The target is the endoribonuclease YbeY from the Patescibacteria group, or possibly one domain of it. Its binding site here spans a helix, the exposed side of several strands and the loops nearby.

Target sequence: MIRYELNQSRLKGGRRVKEADVARTLKAVSEALRLRRDTEISVAFVSEKQMRAFNKEWRGKDTVTDVLSFGRLERAEKAERGEMAEILICYEQAKRQAEEMSHSVRDEILFLLVHGILHLSGYDHERPADAKRMFPLQTRILTRLGVDPRI

Starting nanobody sequence: QVQLVESGGGLVQAGGSLRLSCAASGSVSSILNAGWYRQAPGKQRELVAAIFLAGNTRYADSVKGRFTISRGNAKNTVYLQMNSLSVEDTAVYYCAAIVLKKPPGGGVLTNEEYWGQGTQVTVSS

Computed backbone of the complex, before any changes:
């Protein structure tokens, strides 16, 4: 099991994700990607203001986005040492997206976790060829978690 | 050319303290997340402490309560305060960080992982 921290202190209790759900998600994706056990993943919820500022500074886009992720995650056989990654999620944007897609905020958050970690592992979906590699893996992981992969 | 430069290592008596510094230089906007790793002779490199952009931290069990990772006032600096040092803390300490870089002509910022050259910490009994 990789190591992780979950920081949701800014969320009111009813909005918080169950830690067991996050742990199960990170376990599933880390196993699928064969990450080293000494990998460190930080998951944190940030405000819309913070996310907009980060997105503007790092992507040049002056708007809120749902997730930003940092770091690089490689398979254990290729990694020389444990690696660090950070996933930042905007709860309010995730909630808006969940409502638009008619599914729970919990499922949207778990989707964003899987999606963000896959990006850190070198997966992409901007080109059709890249999407053909990423989406089947994403779907398999989400299905194991009981999350609708068609989000 | 981004570089991470460690400083503050050296020889210290058991029970003493040292403060390690890690500074990013070059075309750096900020350090996003950072960690201190150590490697003792004949052992695998291990994470000692990490600090993340959201402000949370993580410590190896062997250093909890003795070591503190923190950011400097400048966005390009990270510290490791090491107290109550023992012989088992003797190692080469490495700073590693994800650094947000500014492209020369503007446009999309990039982030990359960098490692310092390491600084020796030796604790004598």
């Amino acid at each position: 099991m990789i190591r992780y921290e979950l920081n949701q202190s800014r969320l009111k209790g009813g909005r918080r994700v169950k830690e067991a759900d996050v742990a199960r998600t990170l376990k599933a994706v880390s196993e699928a990607l064969r990450l080293r056990r000494d990998t460190e993943i930080s998951v944190a919820f940030v405000s819309e203001k913070q996310m907009r500022a980060f997105n503007k500074e790092w992507r040049g886009k002056d708007t809120v986005t749902d997730v930003l992720s940092f770091g690089r995650l490689e398979r254990a056989e290729k990694a020389e040492r444990g690696e660090m990654a950070e996933i930042l999620i905007c709860y309010e944007q995730a909630k808006r997206q969940a409502e638009e897609m008619s599914h729970s905020v919990r499922d949207e958050i778990l989707f964003l976790l899987v999606h963000g970690i896959l990006h850190l592992s070198g997966y992409d979906h901007e080109r059709p060829a890249d999407a053909k590699r990423m989406f089947p893996l994403q779907t398999r992981i989400l299905t194991r978690l009981g999350v609708d992969p068609r989000i | 050319q981004v570089q991470l430069v460690e400083s503050g290592g050296g020889l210290v008596q058991a029970g003493g303290s040292l403060r390690l510094s890690c500074a990013a230089s070059g075309s750096v906007s900020s350090i996003l997340n950072a960690g201190w790793y150590r490697q003792a002779p004949g052992k695998q490199r291990e994470l000692v402490a990490a600090i993340f952009l959201a402000g949370n931290t993580r410590y190896a069990d062997s250093v909890k309560g003795r070591f503190t990772i923190s950011r400097g006032n400048a966005k390009n600096t990270v510290y490791l305060q090491m107290n109550s040092l023992s012989v088992e803390d003797t190692a080469v300490y490495y700073c590693a960080a994800i650094v947000l870089k500014k492209p020369p002509g503007g446009g999309v910022l990039t982030n990359e992982e960098y490692w310092g050259q390491g600084t020796q910490v030796t604790v004598s009994s």

Every structure and effect on binding below is a computed estimate, not a measurement. Numbering runs sequentially along each chain, without an antibody scheme.

At the start, the binder's CDR2 lies against target strand residues including E40, S42 and E86. CDR1 and CDR3 meet the target's helix at E57 and W58 and its loop at G71, while the framework reaches target R81 and G82. Each variant is built on, and compared with, the best design so far, called the baseline.

Think of L109P as a predicted upgrade to binding. In CDR3, the leucine rests against target E57, whereas the proline lies against the neighboring W58. Proline rings often stack well on aromatic side chains and also stiffen loops, so either effect could help. Binder F52 gains contact with target M84 and A85, although binder S29 loses its hydrogen bond to target E57. This variant becomes the baseline.

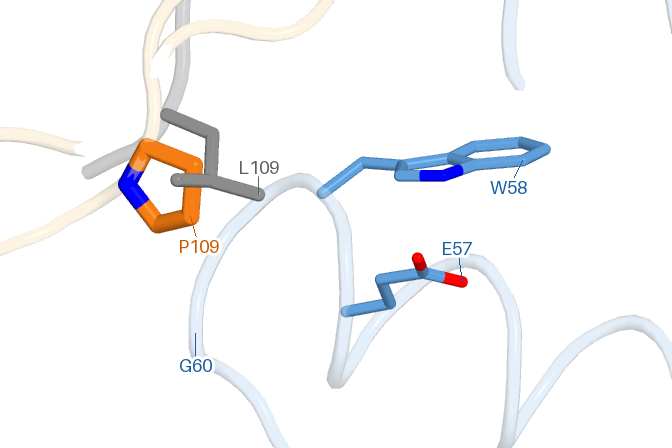
L109P near target E57, W58 and G60, with the old side chain in gray, the new one in orange and target residues in blue. In every panel, a dashed line is a polar contact in that particular model; a bond that most other predictions lack is treated as absent in the text.

It would seem that F52M leaves predicted affinity where it was. This CDR2 phenylalanine covers target S42, M84, A85 and E86, and methionine reaches all but A85. A long, flexible hydrophobic side chain can apparently stand in for the ring. Elsewhere, binder N33 gains hydrogen bonds while binder L47 leaves target E40. The baseline keeps F52.

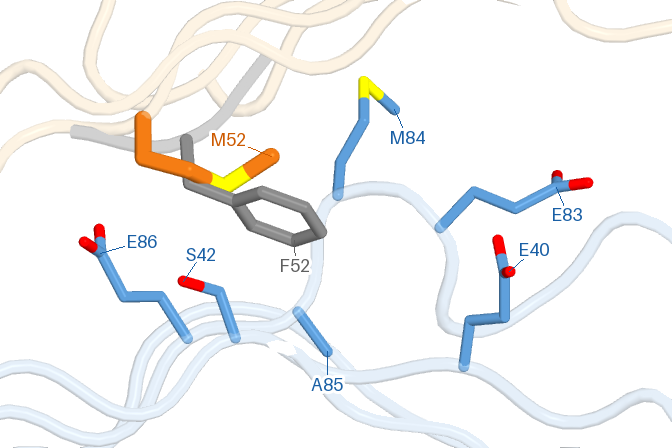
F52M with target S42, M84, A85 and E86.

Next is the G35A variant, whose modelled binding is on par with the baseline's. The added methyl group at the end of CDR1 meets target M84, which glycine only grazes. However, binder F52 loses M84, and binder Y37 loses its hold on target R81 and G82. The new contact seems to be a trade, and the mutation is not kept.

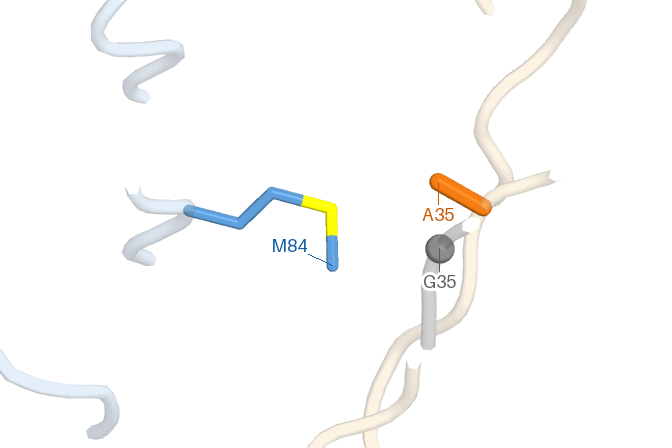
G35A beside target M84.

Think of F52T as a large downgrade to predicted binding. No reliable placement on the target emerges for this variant, so there are no new contacts to read. Threonine is short, branched and partly polar, and it probably cannot cover the strand surface as phenylalanine and methionine do. F52 stays.

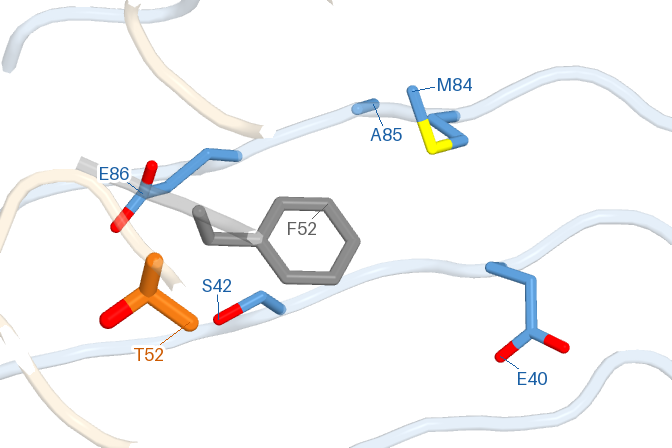
F52T with target E40, S42, M84, A85 and E86.

N33F would seem to leave computed affinity about the same. The CDR1 asparagine only skims target F70, M84, A85 and E86, while phenylalanine settles against all of them and target G71 as well. The contacts do not explain why this brings no gain, a reminder that a fuller interface need not be a better one. The baseline is unchanged.

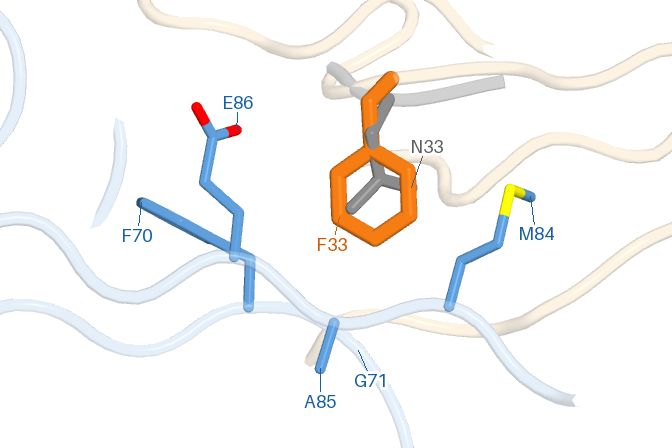
N33F among target F70, G71, M84, A85 and E86.

For the A50F variant, binding is predicted to be weaker than the baseline's. The ring in CDR2 presses on target M84, which alanine hardly reaches. Meanwhile, binder Y37 loses its hydrogen bond to target G82, and binder L47 and F52 part from target E40 and A85, respectively. The extra bulk may disturb how this face sits, and the mutation is dropped.

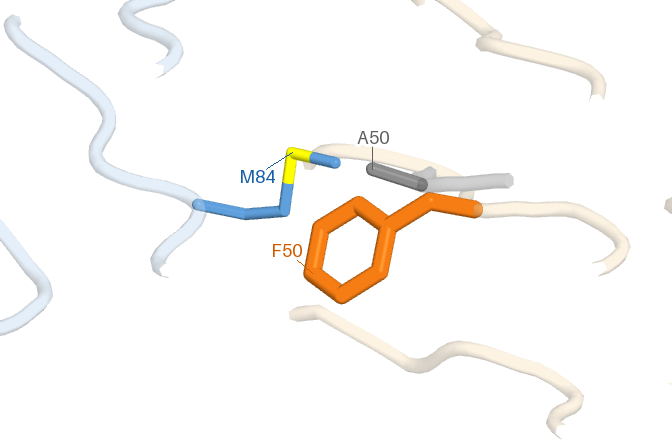
A50F beside target M84.

Think of L53W as an expected upgrade to binding. This CDR2 leucine touches target F54 and W58 in the baseline. Tryptophan touches target F54 and F70 and preserves the hydrogen bond from its backbone to target E86. A broad indole ring plausibly suits this aromatic cluster better than leucine does. Binder N56 also gains a hydrogen bond to the backbone of target E5. L53W joins L109P in the baseline.

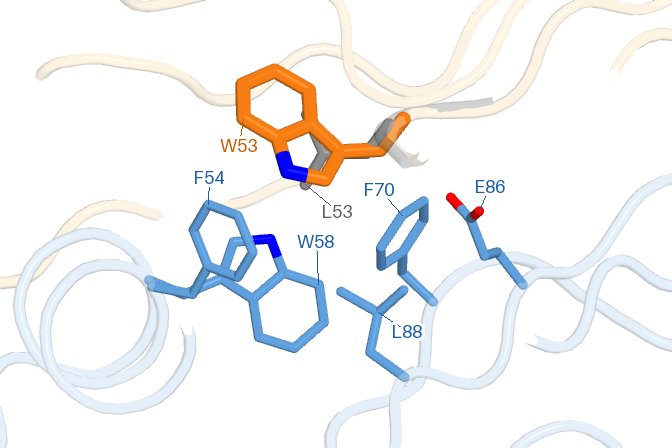
L53W with target F54, W58, F70, E86 and L88.

It would seem that S29Y/G35Y leaves predicted affinity far lower. Both mutations lie in CDR1. Position 29 stays at the fringe of target E57, while Y35 pushes against target M84. Binder L32 loses target W58, and binder Y37 loses target R81 and G82. Crowding where glycine used to be is a reasonable suspicion, given that the smaller alanine is tolerated, but neither tyrosine is tested alone. Both are discarded.

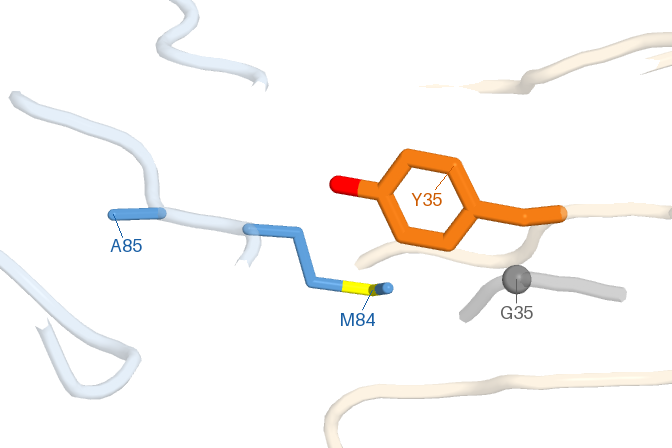
G35Y beside target M84 and A85.

With the E113K variant, computed binding is level with the baseline's. The CDR3 glutamate forms a salt bridge with target R81, and lysine forms one with target E80 instead. Because this target loop offers both charges side by side, it can probably accommodate either partner. The baseline retains E113.

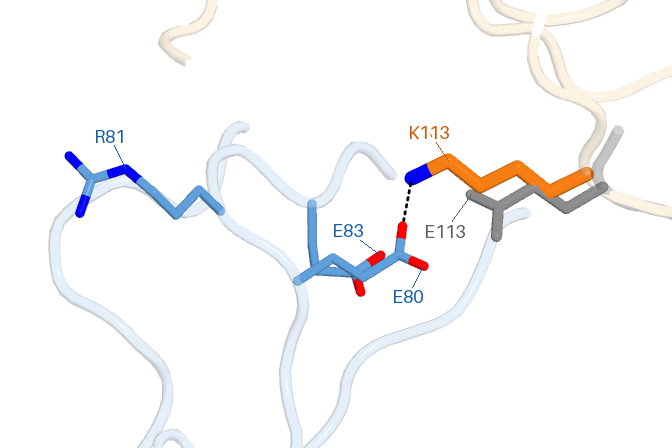
E113K near target E80, R81 and E83.

Think of F52E as a severe downgrade to modelled binding. As with threonine, the prediction settles on no trustworthy complex. The mutation removes a hydrophobic ring and puts a negative charge at a position that faces target E40 and E86, so lost packing and repulsion are both likely contributors. It is not carried forward.

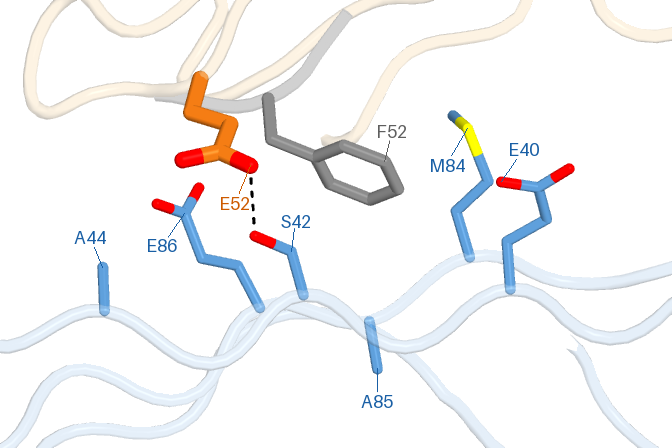
F52E with target E40, S42, A44, M84, A85 and E86.

F52W appears to leave predicted affinity lower. Tryptophan covers much the same strand surface as phenylalanine and even forms a hydrogen bond to the backbone of target A85. Yet binder L32 loses target W58, and binder Y37 loses target R81. The larger ring may fit locally at the cost of shifting the rest of the binder. F52 again stays.

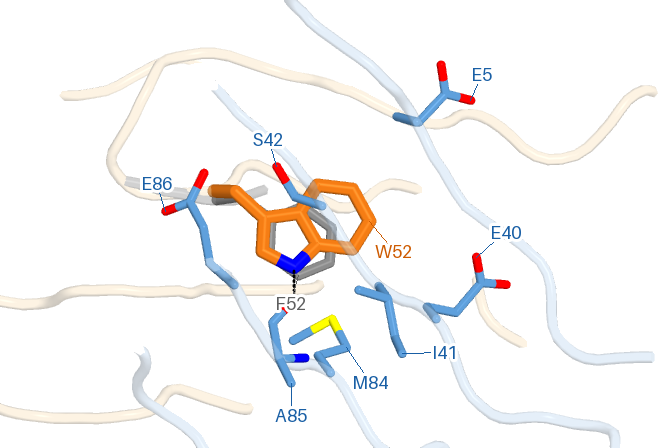
F52W with target E40, S42, M84, A85 and E86.

The L100Y variant is expected to bind more weakly than the baseline. Like leucine, the CDR3 tyrosine lies on target E57 and W58, and it adds a hydrogen bond to the E57 backbone. However, binder N33 loses target F70, and binder V108 loses target R59. The added bond presumably does not repay these losses, and L100 is retained.

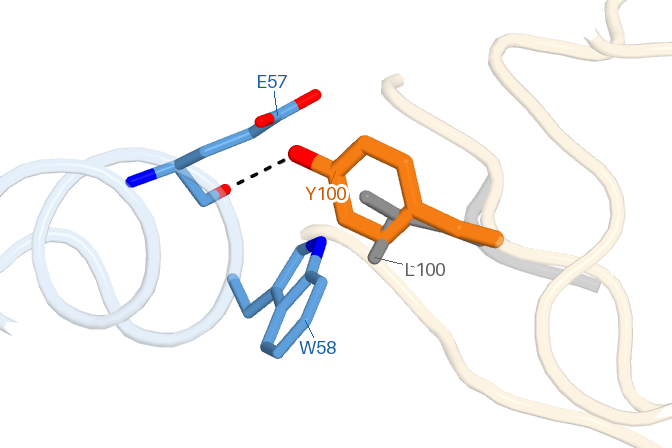
L100Y against target E57 and W58.

Think of N33A/V108P as a predicted upgrade to binding. In CDR1, alanine keeps the contact with target F70, while in CDR3, proline largely gives up valine's contact with target R59. Binder I98 shifts from target G71 to F70, and binder R58 gains packing against target R3 and E5. Removing a polar amide beside an aromatic ring could help, as could stiffening CDR3 with consecutive prolines, but the credit cannot be divided. Both mutations enter the baseline.

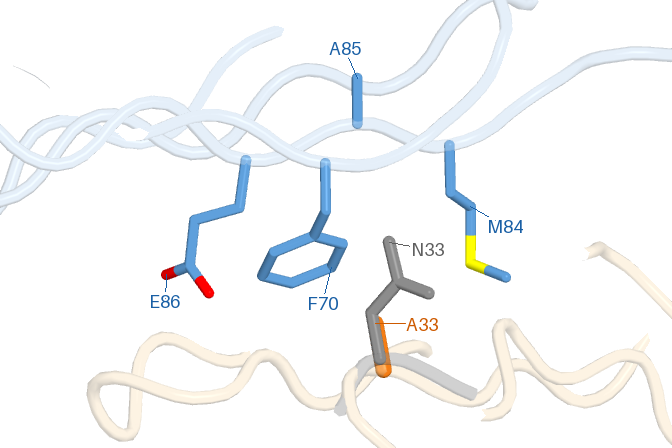
N33A with target F70, M84, A85 and E86.

It would seem that W53L/E113L leaves computed affinity lower. Leucine at 53 keeps target F54 and W58 but loses E57 and F70. Binder E113 has no stable partner in this baseline, and its replacement meets target E83 and M84. The earlier gain from L53W alone makes the loss of tryptophan the likelier cause, although E113L may contribute. Neither is kept.

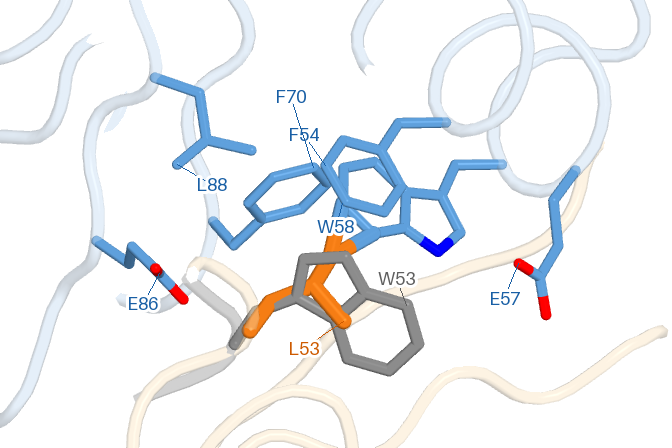
W53L with target F54, E57, W58, F70 and E86.

The A50F variant, now made on the updated baseline, is predicted to bind more weakly than that design. Phenylalanine again reaches target M84. This time binder L47 also gains contact with M84, while binder I98 loses it. The details differ between the two backgrounds, but the shared outcome suggests there is little room for a ring here. A50 stays.

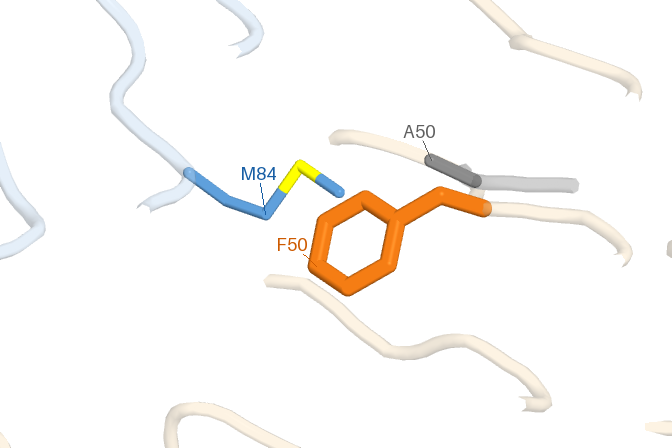
A50F next to target M84.

Think of E113K, also revisited on this baseline, as neutral for predicted binding. Where glutamate has no lasting contact, lysine forms hydrogen bonds to the backbone of target R81 and G82. Binder W115 loses target R81, and binder W53 loses target W58. Polar bonds on a loop may gain little over bonds to water, which would fit both results for this mutation. The baseline stands.

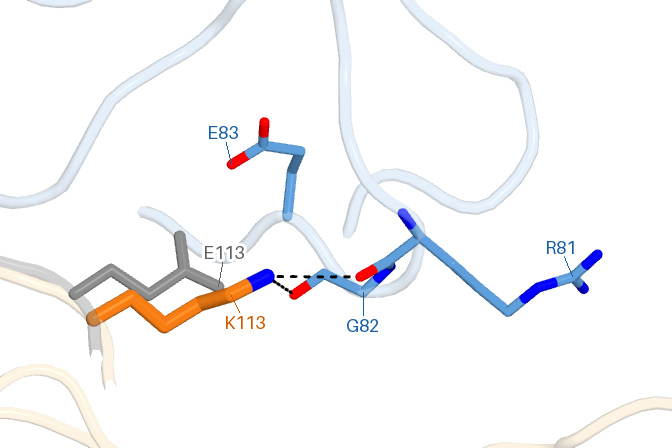
E113K near target R81, G82 and E83.

The best design overall is N33A/L53W/V108P/L109P. It is predicted to bind far better than the starting nanobody, and its interface is modelled with confidence.

Final sequence: QVQLVESGGGLVQAGGSLRLSCAASGSVSSILAAGWYRQAPGKQRELVAAIFWAGNTRYADSVKGRFTISRGNAKNTVYLQMNSLSVEDTAVYYCAAIVLKKPPGGGPPTNEEYWGQGTQVTVSS

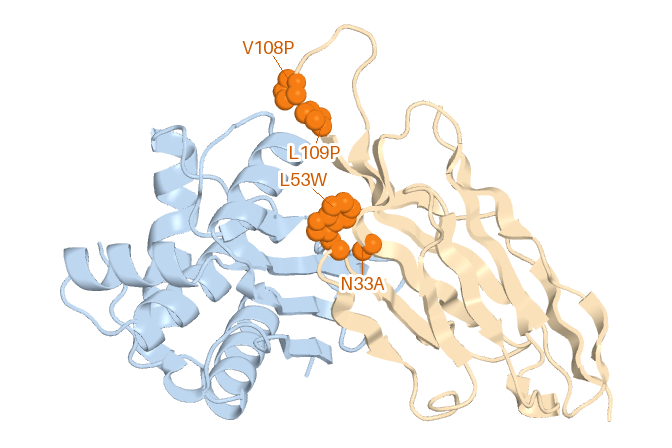
The final complex, with the target in pale blue, the binder in pale orange and side chains that differ from the start as orange spheres.

On the target's aromatic patch of F54, W58 and F70, the predictions favor hydrophobic, well-fitted side chains. Binder W53 and P109 each help as single mutations, with L32, I98 and L100 completing the cover. Binder A33 and P108 are supported only as a pair. On the target's strands around S42, M84, A85 and E86, the predictions favor phenylalanine or methionine at binder position 52.

Polar contacts surround this core in the model. The binder backbone at 53 and 54 bonds to target E86, binder N56 bonds to target N7, S42 and V43, and binder R58 forms salt bridges with target E5 and E40. No variant directly tests their worth. Binder position 113 accepts either charge.

The predictions argue against threonine, glutamate or tryptophan at binder position 52, tyrosine at 100, and a bulky ring aimed at target M84 from position 50 or possibly 35. Above all, they favor side chains that fit while leaving the aromatic patch and the strands well covered, since an added contact or hydrogen bond alone often brings no predicted gain.